Client: Which surface of the target does this nanobody cover? The target is the bacterial ATP-dependent Clp protease adapter protein ClpS.

Target sequence: MSSCTSCEVKDQTNTAQLPEWGKRYKVILLNDDVTTMDFVVMILLDVFLKSFDDAVELMFQIHYEGMGIAGVYVKEIAEAKQEQVRQLAAAAGFPLRCTLMQE

Starting nanobody: QVQLVESGGRLVQTGGSLRLSCAASGDTSNILFMGWFRQAPGKEREFVAAINIGSGVTYYADSVAGRFTISRDNAKNTVALQMNSLKPEDTAIYYCAAIVILPEGSHRIYWGQGTQVTVSS

Computed backbone of the complex, before any changes:
Amino acid sequence: MSSCTSCEVKDQTNTAQLPEWGKRYKVILLNDDVTTMDFVVMILLDVFLKSFDDAVELMFQIHYEGMGIAGVYVKEIAEAKQEQVRQLAAAAGFPLRCTLMQE
Amino acid sequence: QVQLVESGGRLVQTGGSLRLSCAASGDTSNILFMGWFRQAPGKEREFVAAINIGSGVTYYADSVAGRFTISRDNAKNTVALQMNSLKPEDTAIYYCAAIVILPEGSHRIYWGQGTQVTVSS
């Protein structure tokens, strides 16, 4: 018995395998007594792409209020930002902490 | 209260160089950053360069990185902006700014009057 037609491949993309869309995560920087103000500004400029004005304003917020939201992203991007901060802080010798919180 | 006086703006040819200076006076002991912003006609004011007065760490907008150099003279409470390889796009009013730490953890930005830089083709 011959198979008579080329079969269309069924879409085997499983929506359960797609990134968790619609969910956003806050990327939060925490104040500490060692990390310099300049380092925090650099992180905000280079990792979070803030303007200088916004970076300075947020640096002051982190310093005086204990924390600040550096950005809000989908999970995969938020995790990449957190990892960038961890790697840069470690390379510079600073204990700067970066946590994620679902929005 | 901080007063800022800019100088050095003028007309230059494309590819030329120019040095701006800014002197701070008044209550200068709590200045954290000094720097430069610019505003072209019909555009919003944009950041150009800044320096942390205490640490000497410098910051630059991407559009000027490698062409402009900010420096400080803490004895005179001045900063300078060396502008090389100027382009017509650099035409703007350049404003000196100082970011000052205030008591109780607040801050304030003080602005100079501005100095015109014009780059002709």

Consultant: It covers a helical patch where hydrophobic residues, notably Phe52, Val56 and Phe60, lie alongside the acidic Asp38, Asp53 and Glu57. Numbering is sequential along each chain and follows no antibody scheme. All structures and outcomes here are computed, with no experimental confirmation.

Client: What do I99Y and S106K in the binder's CDR3 do?

Consultant: This mutant ranks better than the start and becomes the current lead. Ile99 touches target Val56 and Phe60. Tyr99 keeps Val56, trades Phe60 for Phe52 and hydrogen-bonds to Asp53, so a ring with a polar tip seems to suit this mixed surface. Position 106 has no steady contact before or after, though its contribution cannot be separated out.

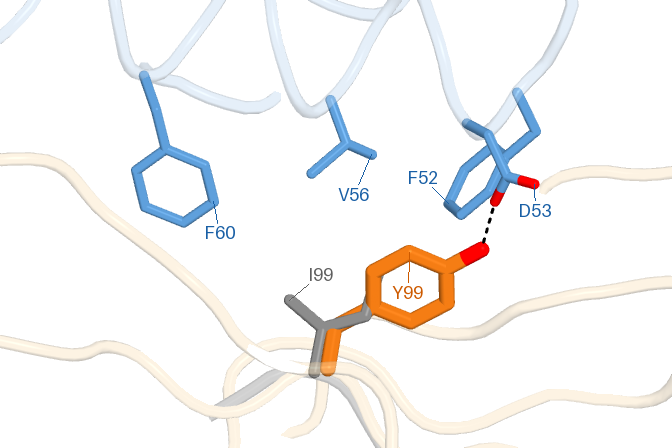
I99Y near target Phe52, Asp53, Val56 and Phe60, with the old side chain gray, the new one orange and target residues blue. Only one of the repeated predictions is pictured each time, with dashes for its possible hydrogen bonds; only those that persist from model to model count as bonds in the text.

Client: What about V57K and Y59K in CDR2?

Consultant: They are predicted to diminish binding sharply. In the current lead, Val57 rests against target Asp38, while Tyr59 hydrogen-bonds to that acid and covers Val41, Leu45 and Phe52. The mutant cannot be placed reliably, but lysine is plausibly a poor substitute for a ring on that hydrophobic patch.

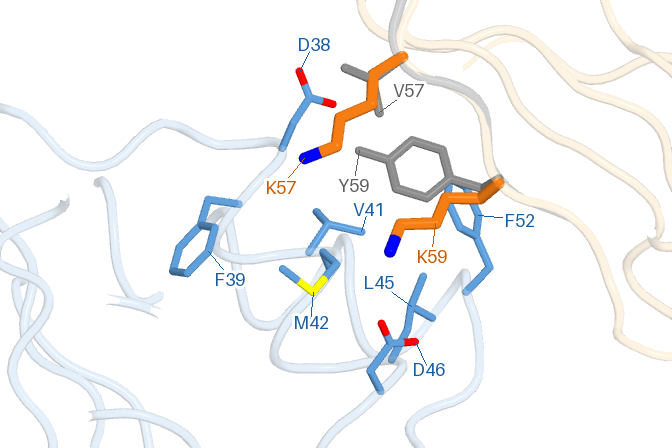
V57K and Y59K overlaid on the earlier pose, near target Asp38, Val41, Leu45 and Phe52.

Client: And N52Y with Y59D?

Consultant: That mutant ranks far worse, with no dependable binding arrangement. Binder Asn52 and Tyr59 both hydrogen-bond to target Asp38. A bulky tyrosine may crowd that acid, while aspartate may repel it.

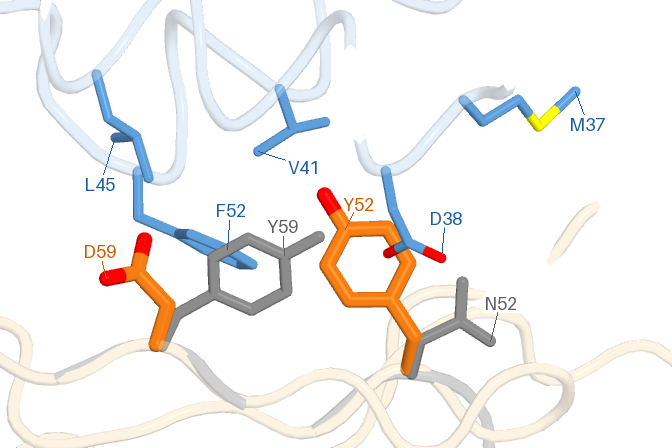
N52Y and Y59D overlaid on the earlier pose, near target Asp38, Val41 and Phe52.

Client: How does L32R in CDR1 fare with Y99W?

Consultant: The mutant is expected to be a weaker binder, and it docks differently. Leu32 lies against target Met37 and Phe60, whereas Arg32 meets Phe52 and forms a salt bridge with Asp53. Trp99 touches target Phe52, Val56, Met59 and Phe60 but lacks tyrosine's hydrogen bond. The new contacts apparently do not make up for the lost arrangement.

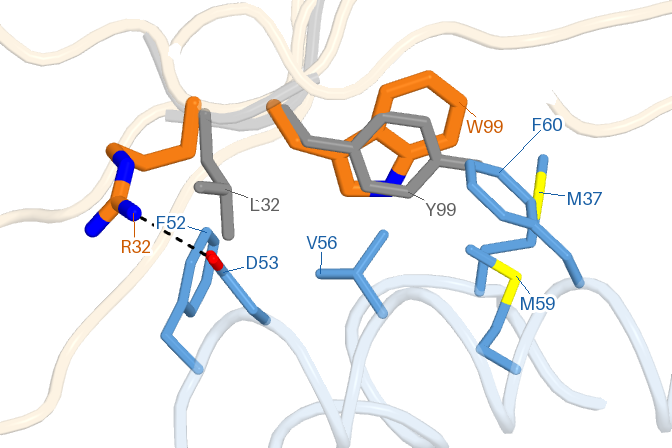
L32R and Y99W near target Met37, Phe52, Asp53 and Phe60, with the old binder overlaid on the new pose.

Client: What happens with A50P and Y99F?

Consultant: They rank worse. The binder shifts, and neither new residue holds a steady contact, whereas Ala50 and Tyr99 both touch target Phe52. Binder Ile101 also loses target Phe60, although framework Phe37 gains Phe52. Phenylalanine lacks the hydroxyl that bonds to target Asp53, and proline may distort the backbone, so either could be responsible.

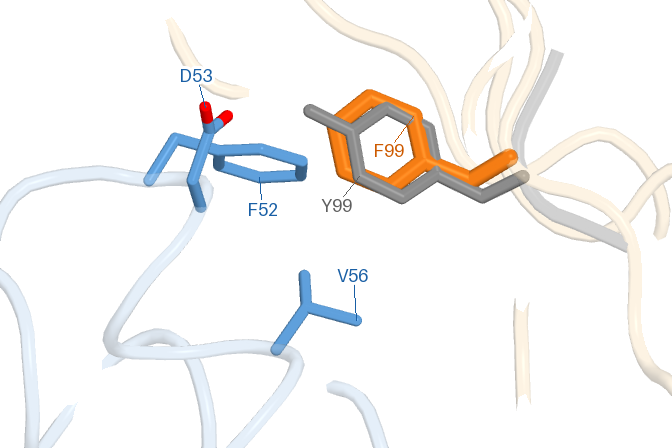
Y99F beside target Phe52, Asp53 and Val56.

Client: And L32G with N52P?

Consultant: A much weaker binder is expected, and its placement is uncertain. Glycine removes the side chain that meets target Met37 and Phe60, and proline cannot donate asparagine's hydrogen bond to Asp38. Both may also alter loop shape.

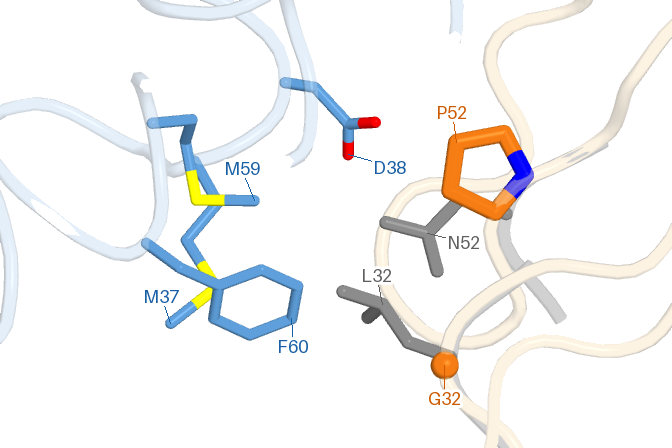
L32G and N52P overlaid on the earlier pose, near target Met37, Asp38 and Phe60.

Client: What do F33I and Y99D give?

Consultant: The pair is predicted to diminish binding greatly, leaving no trustworthy model of the complex. In the current lead, both rings press against target Phe52 and Val56. Isoleucine probably covers less of that surface, and Asp99 would bring a negative charge toward target Asp53.

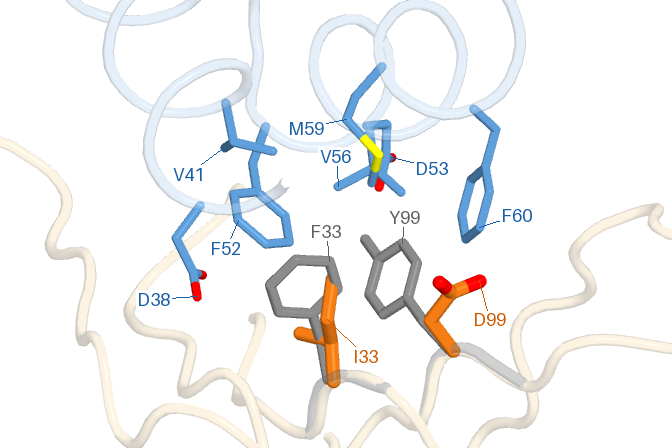
F33I and Y99D overlaid on the earlier pose, near target Phe52, Asp53 and Val56.

Client: How about I53V and I109R?

Consultant: These are predicted to boost binding, and both join the current lead. Ile109 has no steady contact, but Arg109 reaches from CDR3 to form a salt bridge with target Asp53. Binder Tyr59 also settles against target Asp38. Binder position 53 makes no lasting contact either way, so the charge pair is the likelier explanation.

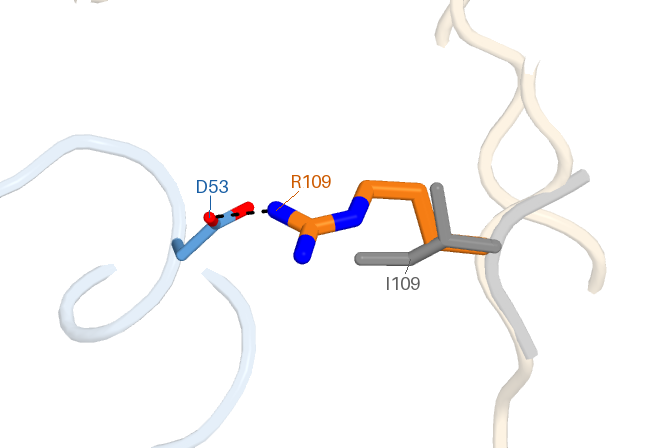
I109R beside target Asp53.

Client: What about Y59N with Y99W?

Consultant: This mutant ranks worse. Asn59 still touches target Leu45 and Phe52, but loses Val41, Met42 and the hydrogen bond to Asp38. Here Trp99 preserves tyrosine's contacts, including the bond to target Asp53, which suggests the cost lies mainly at binder position 59.

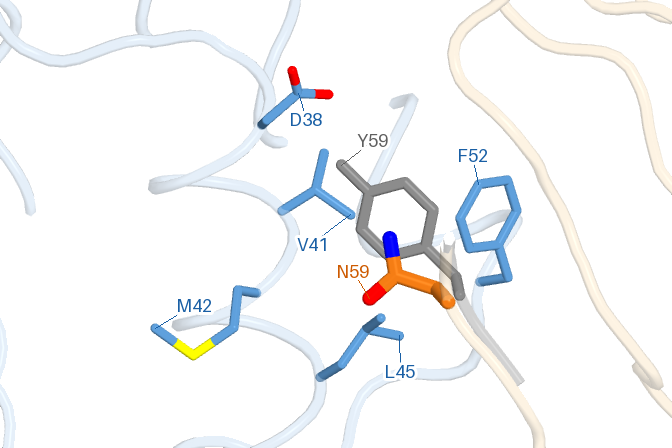
Y59N among target Asp38, Val41, Met42, Leu45 and Phe52.

Client: And L32Y with V57P?

Consultant: That combination is expected to be a far weaker binder. Tyr32 touches target Met37 and Phe60, where the current lead's leucine touches only Phe60, and Pro57 keeps valine's contact with target Asp38. The contacts do not explain the drop.

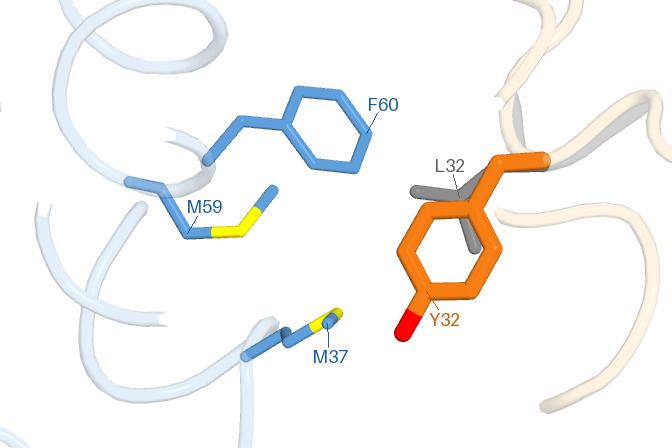
L32Y near target Met37, Met59 and Phe60.

Client: What do H107N and R109N do in CDR3?

Consultant: They rank far worse, and the binder's position becomes unclear. His107 lies against target Glu57 and Phe60, while Arg109 pairs with Asp53. Short, neutral asparagines cannot form a salt bridge and probably fall short of these partners.

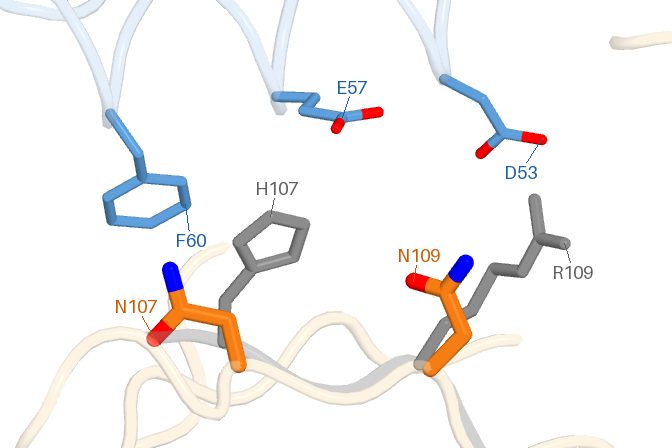
H107N and R109N overlaid on the earlier pose, near target Asp53, Glu57 and Phe60.

Client: How does Y59I do with G105V?

Consultant: It is predicted to diminish binding markedly. Ile59 retains only target Met42 and Leu45, losing the Asp38 hydrogen bond. Val105 rests on target Tyr64, which glycine only grazes, and binder Phe33 gains target Val41, but these additions seem too little to replace the tyrosine.

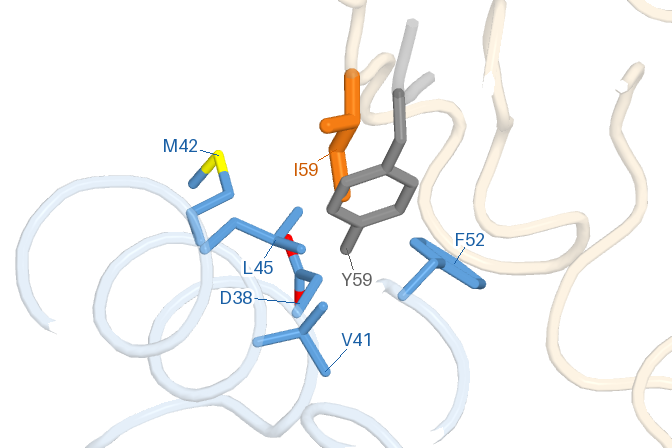
Y59I among target Asp38, Val41, Met42, Leu45 and Phe52.

Client: And Y59M with R109K?

Consultant: A weaker binder is expected. Met59 keeps tyrosine's hydrophobic partners but loses target Asp38, and Lys109 maintains the salt bridge to target Asp53. Binder Phe33 and Phe37 even gain target Val41 and Phe52, respectively. This suggests that hydrophobic contact alone does not replace Tyr59 and its hydroxyl.

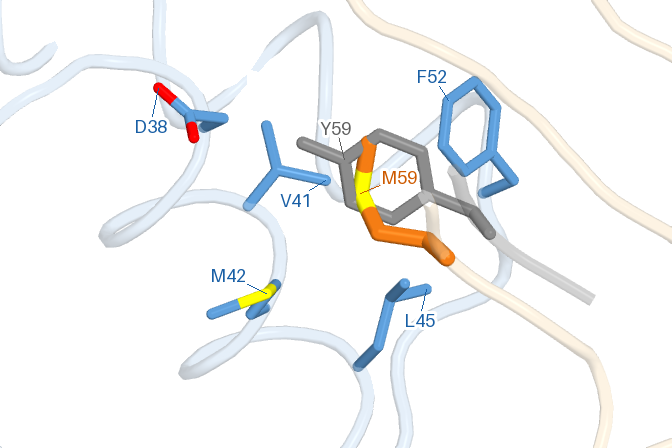
Y59M among target Asp38, Val41, Met42, Leu45 and Phe52.

Client: What if R109K comes with G105K?

Consultant: That mutant ranks better and becomes the current lead. Lys109 pairs with target Asp53 as arginine does, while Lys105 lies against target Tyr64, turning glycine's glancing touch into a steady contact. Lysine's long hydrocarbon stem suits an aromatic ring and may explain the gain, though neither mutation appears alone.

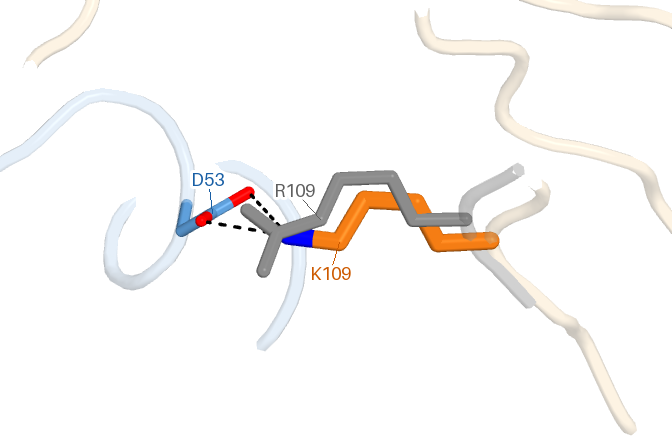
R109K beside target Asp53.

Client: What about A50L and S55D in CDR2?

Consultant: They are predicted to diminish binding severely, and no reliable docking emerges. Ala50 fits against target Phe52, where leucine may be too large. Ser55 hydrogen-bonds to target Asp38, which aspartate would tend to repel.

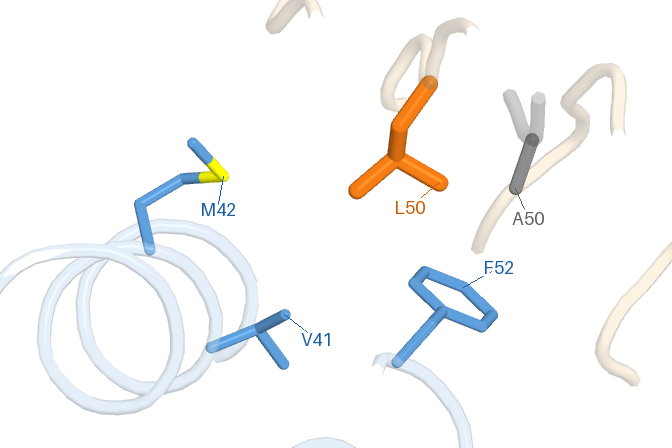
A50L near target Val41, Met42 and Phe52.

Client: And Y59D with K105R?

Consultant: The mutant ranks far worse. Arg105 stays on target Tyr64 and adds a hydrogen bond to its backbone. Asp59, however, touches only target Leu45, giving up Asp38, Val41 and Phe52. Placing a small acid on that patch probably outweighs the added bond.

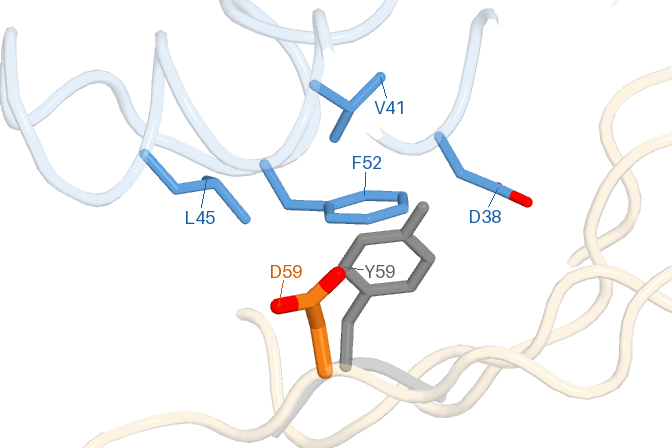
Y59D among target Asp38, Val41, Leu45 and Phe52.

Client: How do S55D and K105F fare?

Consultant: This is expected to be a much weaker binder. Phe105 keeps lysine's contact with target Tyr64, though not its charge. Asp55 replaces serine's hydrogen bond with a negative charge close to target Asp38, making repulsion a likely cause.

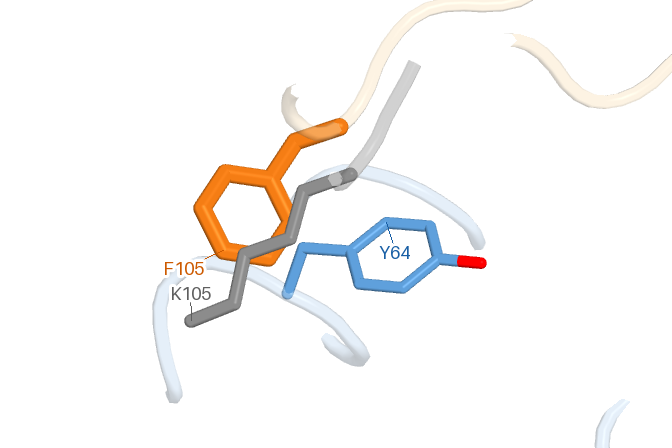
K105F beside target Tyr64.

Client: What happens with F33L and N52E?

Consultant: They rank far worse, with no credible placement on the target. Leucine removes the flat ring that meets target Phe52 and Val56. Glutamate swaps a hydrogen-bond partner of target Asp38 for another acid, plausibly a charge conflict again.

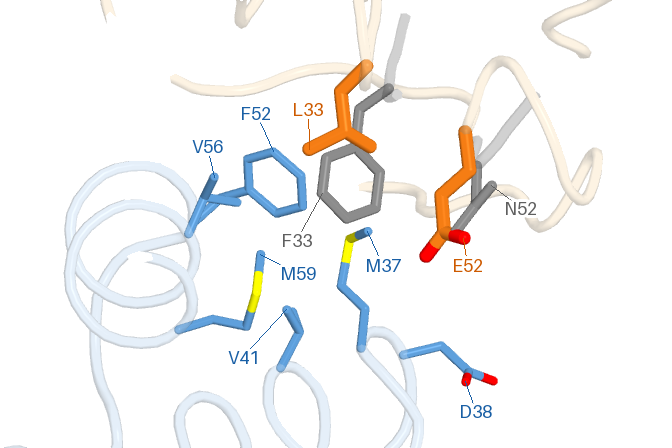
F33L and N52E near target Asp38, Phe52 and Val56.

Client: And S55K with H107E?

Consultant: The pair is predicted to diminish binding substantially. Lys55 only brushes target Thr36 and Asp38, losing serine's hydrogen bond despite its complementary charge. Glu107 still touches target Glu57 and Phe60, but histidine's hydrogen bond to Glu57 gives way to neighboring negative charges. Both changes may hurt, even though binder Ile101 gains target Tyr64.

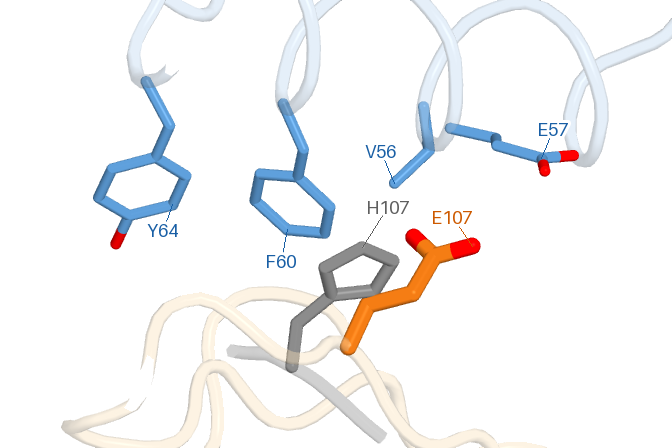
H107E near target Val56, Glu57, Phe60 and Tyr64.

Client: Which design comes out best overall?

Consultant: The current lead, carrying I53V, I99Y, G105K, S106K and I109K relative to the start. It ranks far better than the starting nanobody and has a confidently predicted interface, which includes a backbone hydrogen bond between binder Lys106 and target Tyr64.

Final sequence: QVQLVESGGRLVQTGGSLRLSCAASGDTSNILFMGWFRQAPGKEREFVAAINVGSGVTYYADSVAGRFTISRDNAKNTVALQMNSLKPEDTAIYYCAAYVILPEKKHRKYWGQGTQVTVSS

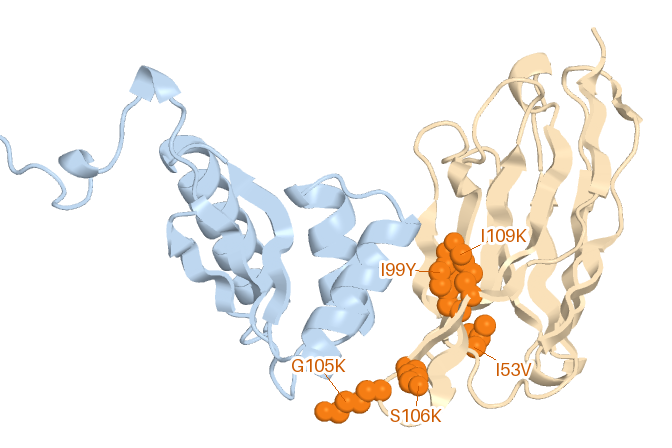
The whole final complex, with the target pale blue, the binder pale orange and side chains that differ from the start as orange spheres.

Client: So what does this target want from a binder?

Consultant: The predictions favor aromatic rings over its hydrophobic patch, with hydrogen-bond donors or positive charges facing its acids. Because the mutations come in pairs, each position's preference is an inference.

Binder Tyr59 and Tyr99 combine both roles, covering hydrophobic residues while bonding to target Asp38 and Asp53, respectively. Every mutant replacing either ranks worse. Around them, the favored binder keeps aromatic Phe33 and small Ala50 against target Phe52, and hydrophobic Leu32 against Phe60. It offers neutral Asn52 and Ser55 to target Asp38, His107 to Glu57, lysine or arginine at 109 to Asp53, and Lys105 to Tyr64.

The predictions argue against acids at binder positions 52, 55, 59, 99 and 107, all of which face acids on the target, and against proline at the CDR2 contact positions 50, 52 and 57. They also favor adding contacts through CDR3 while leaving the CDR2 hydrogen bonds to target Asp38 intact.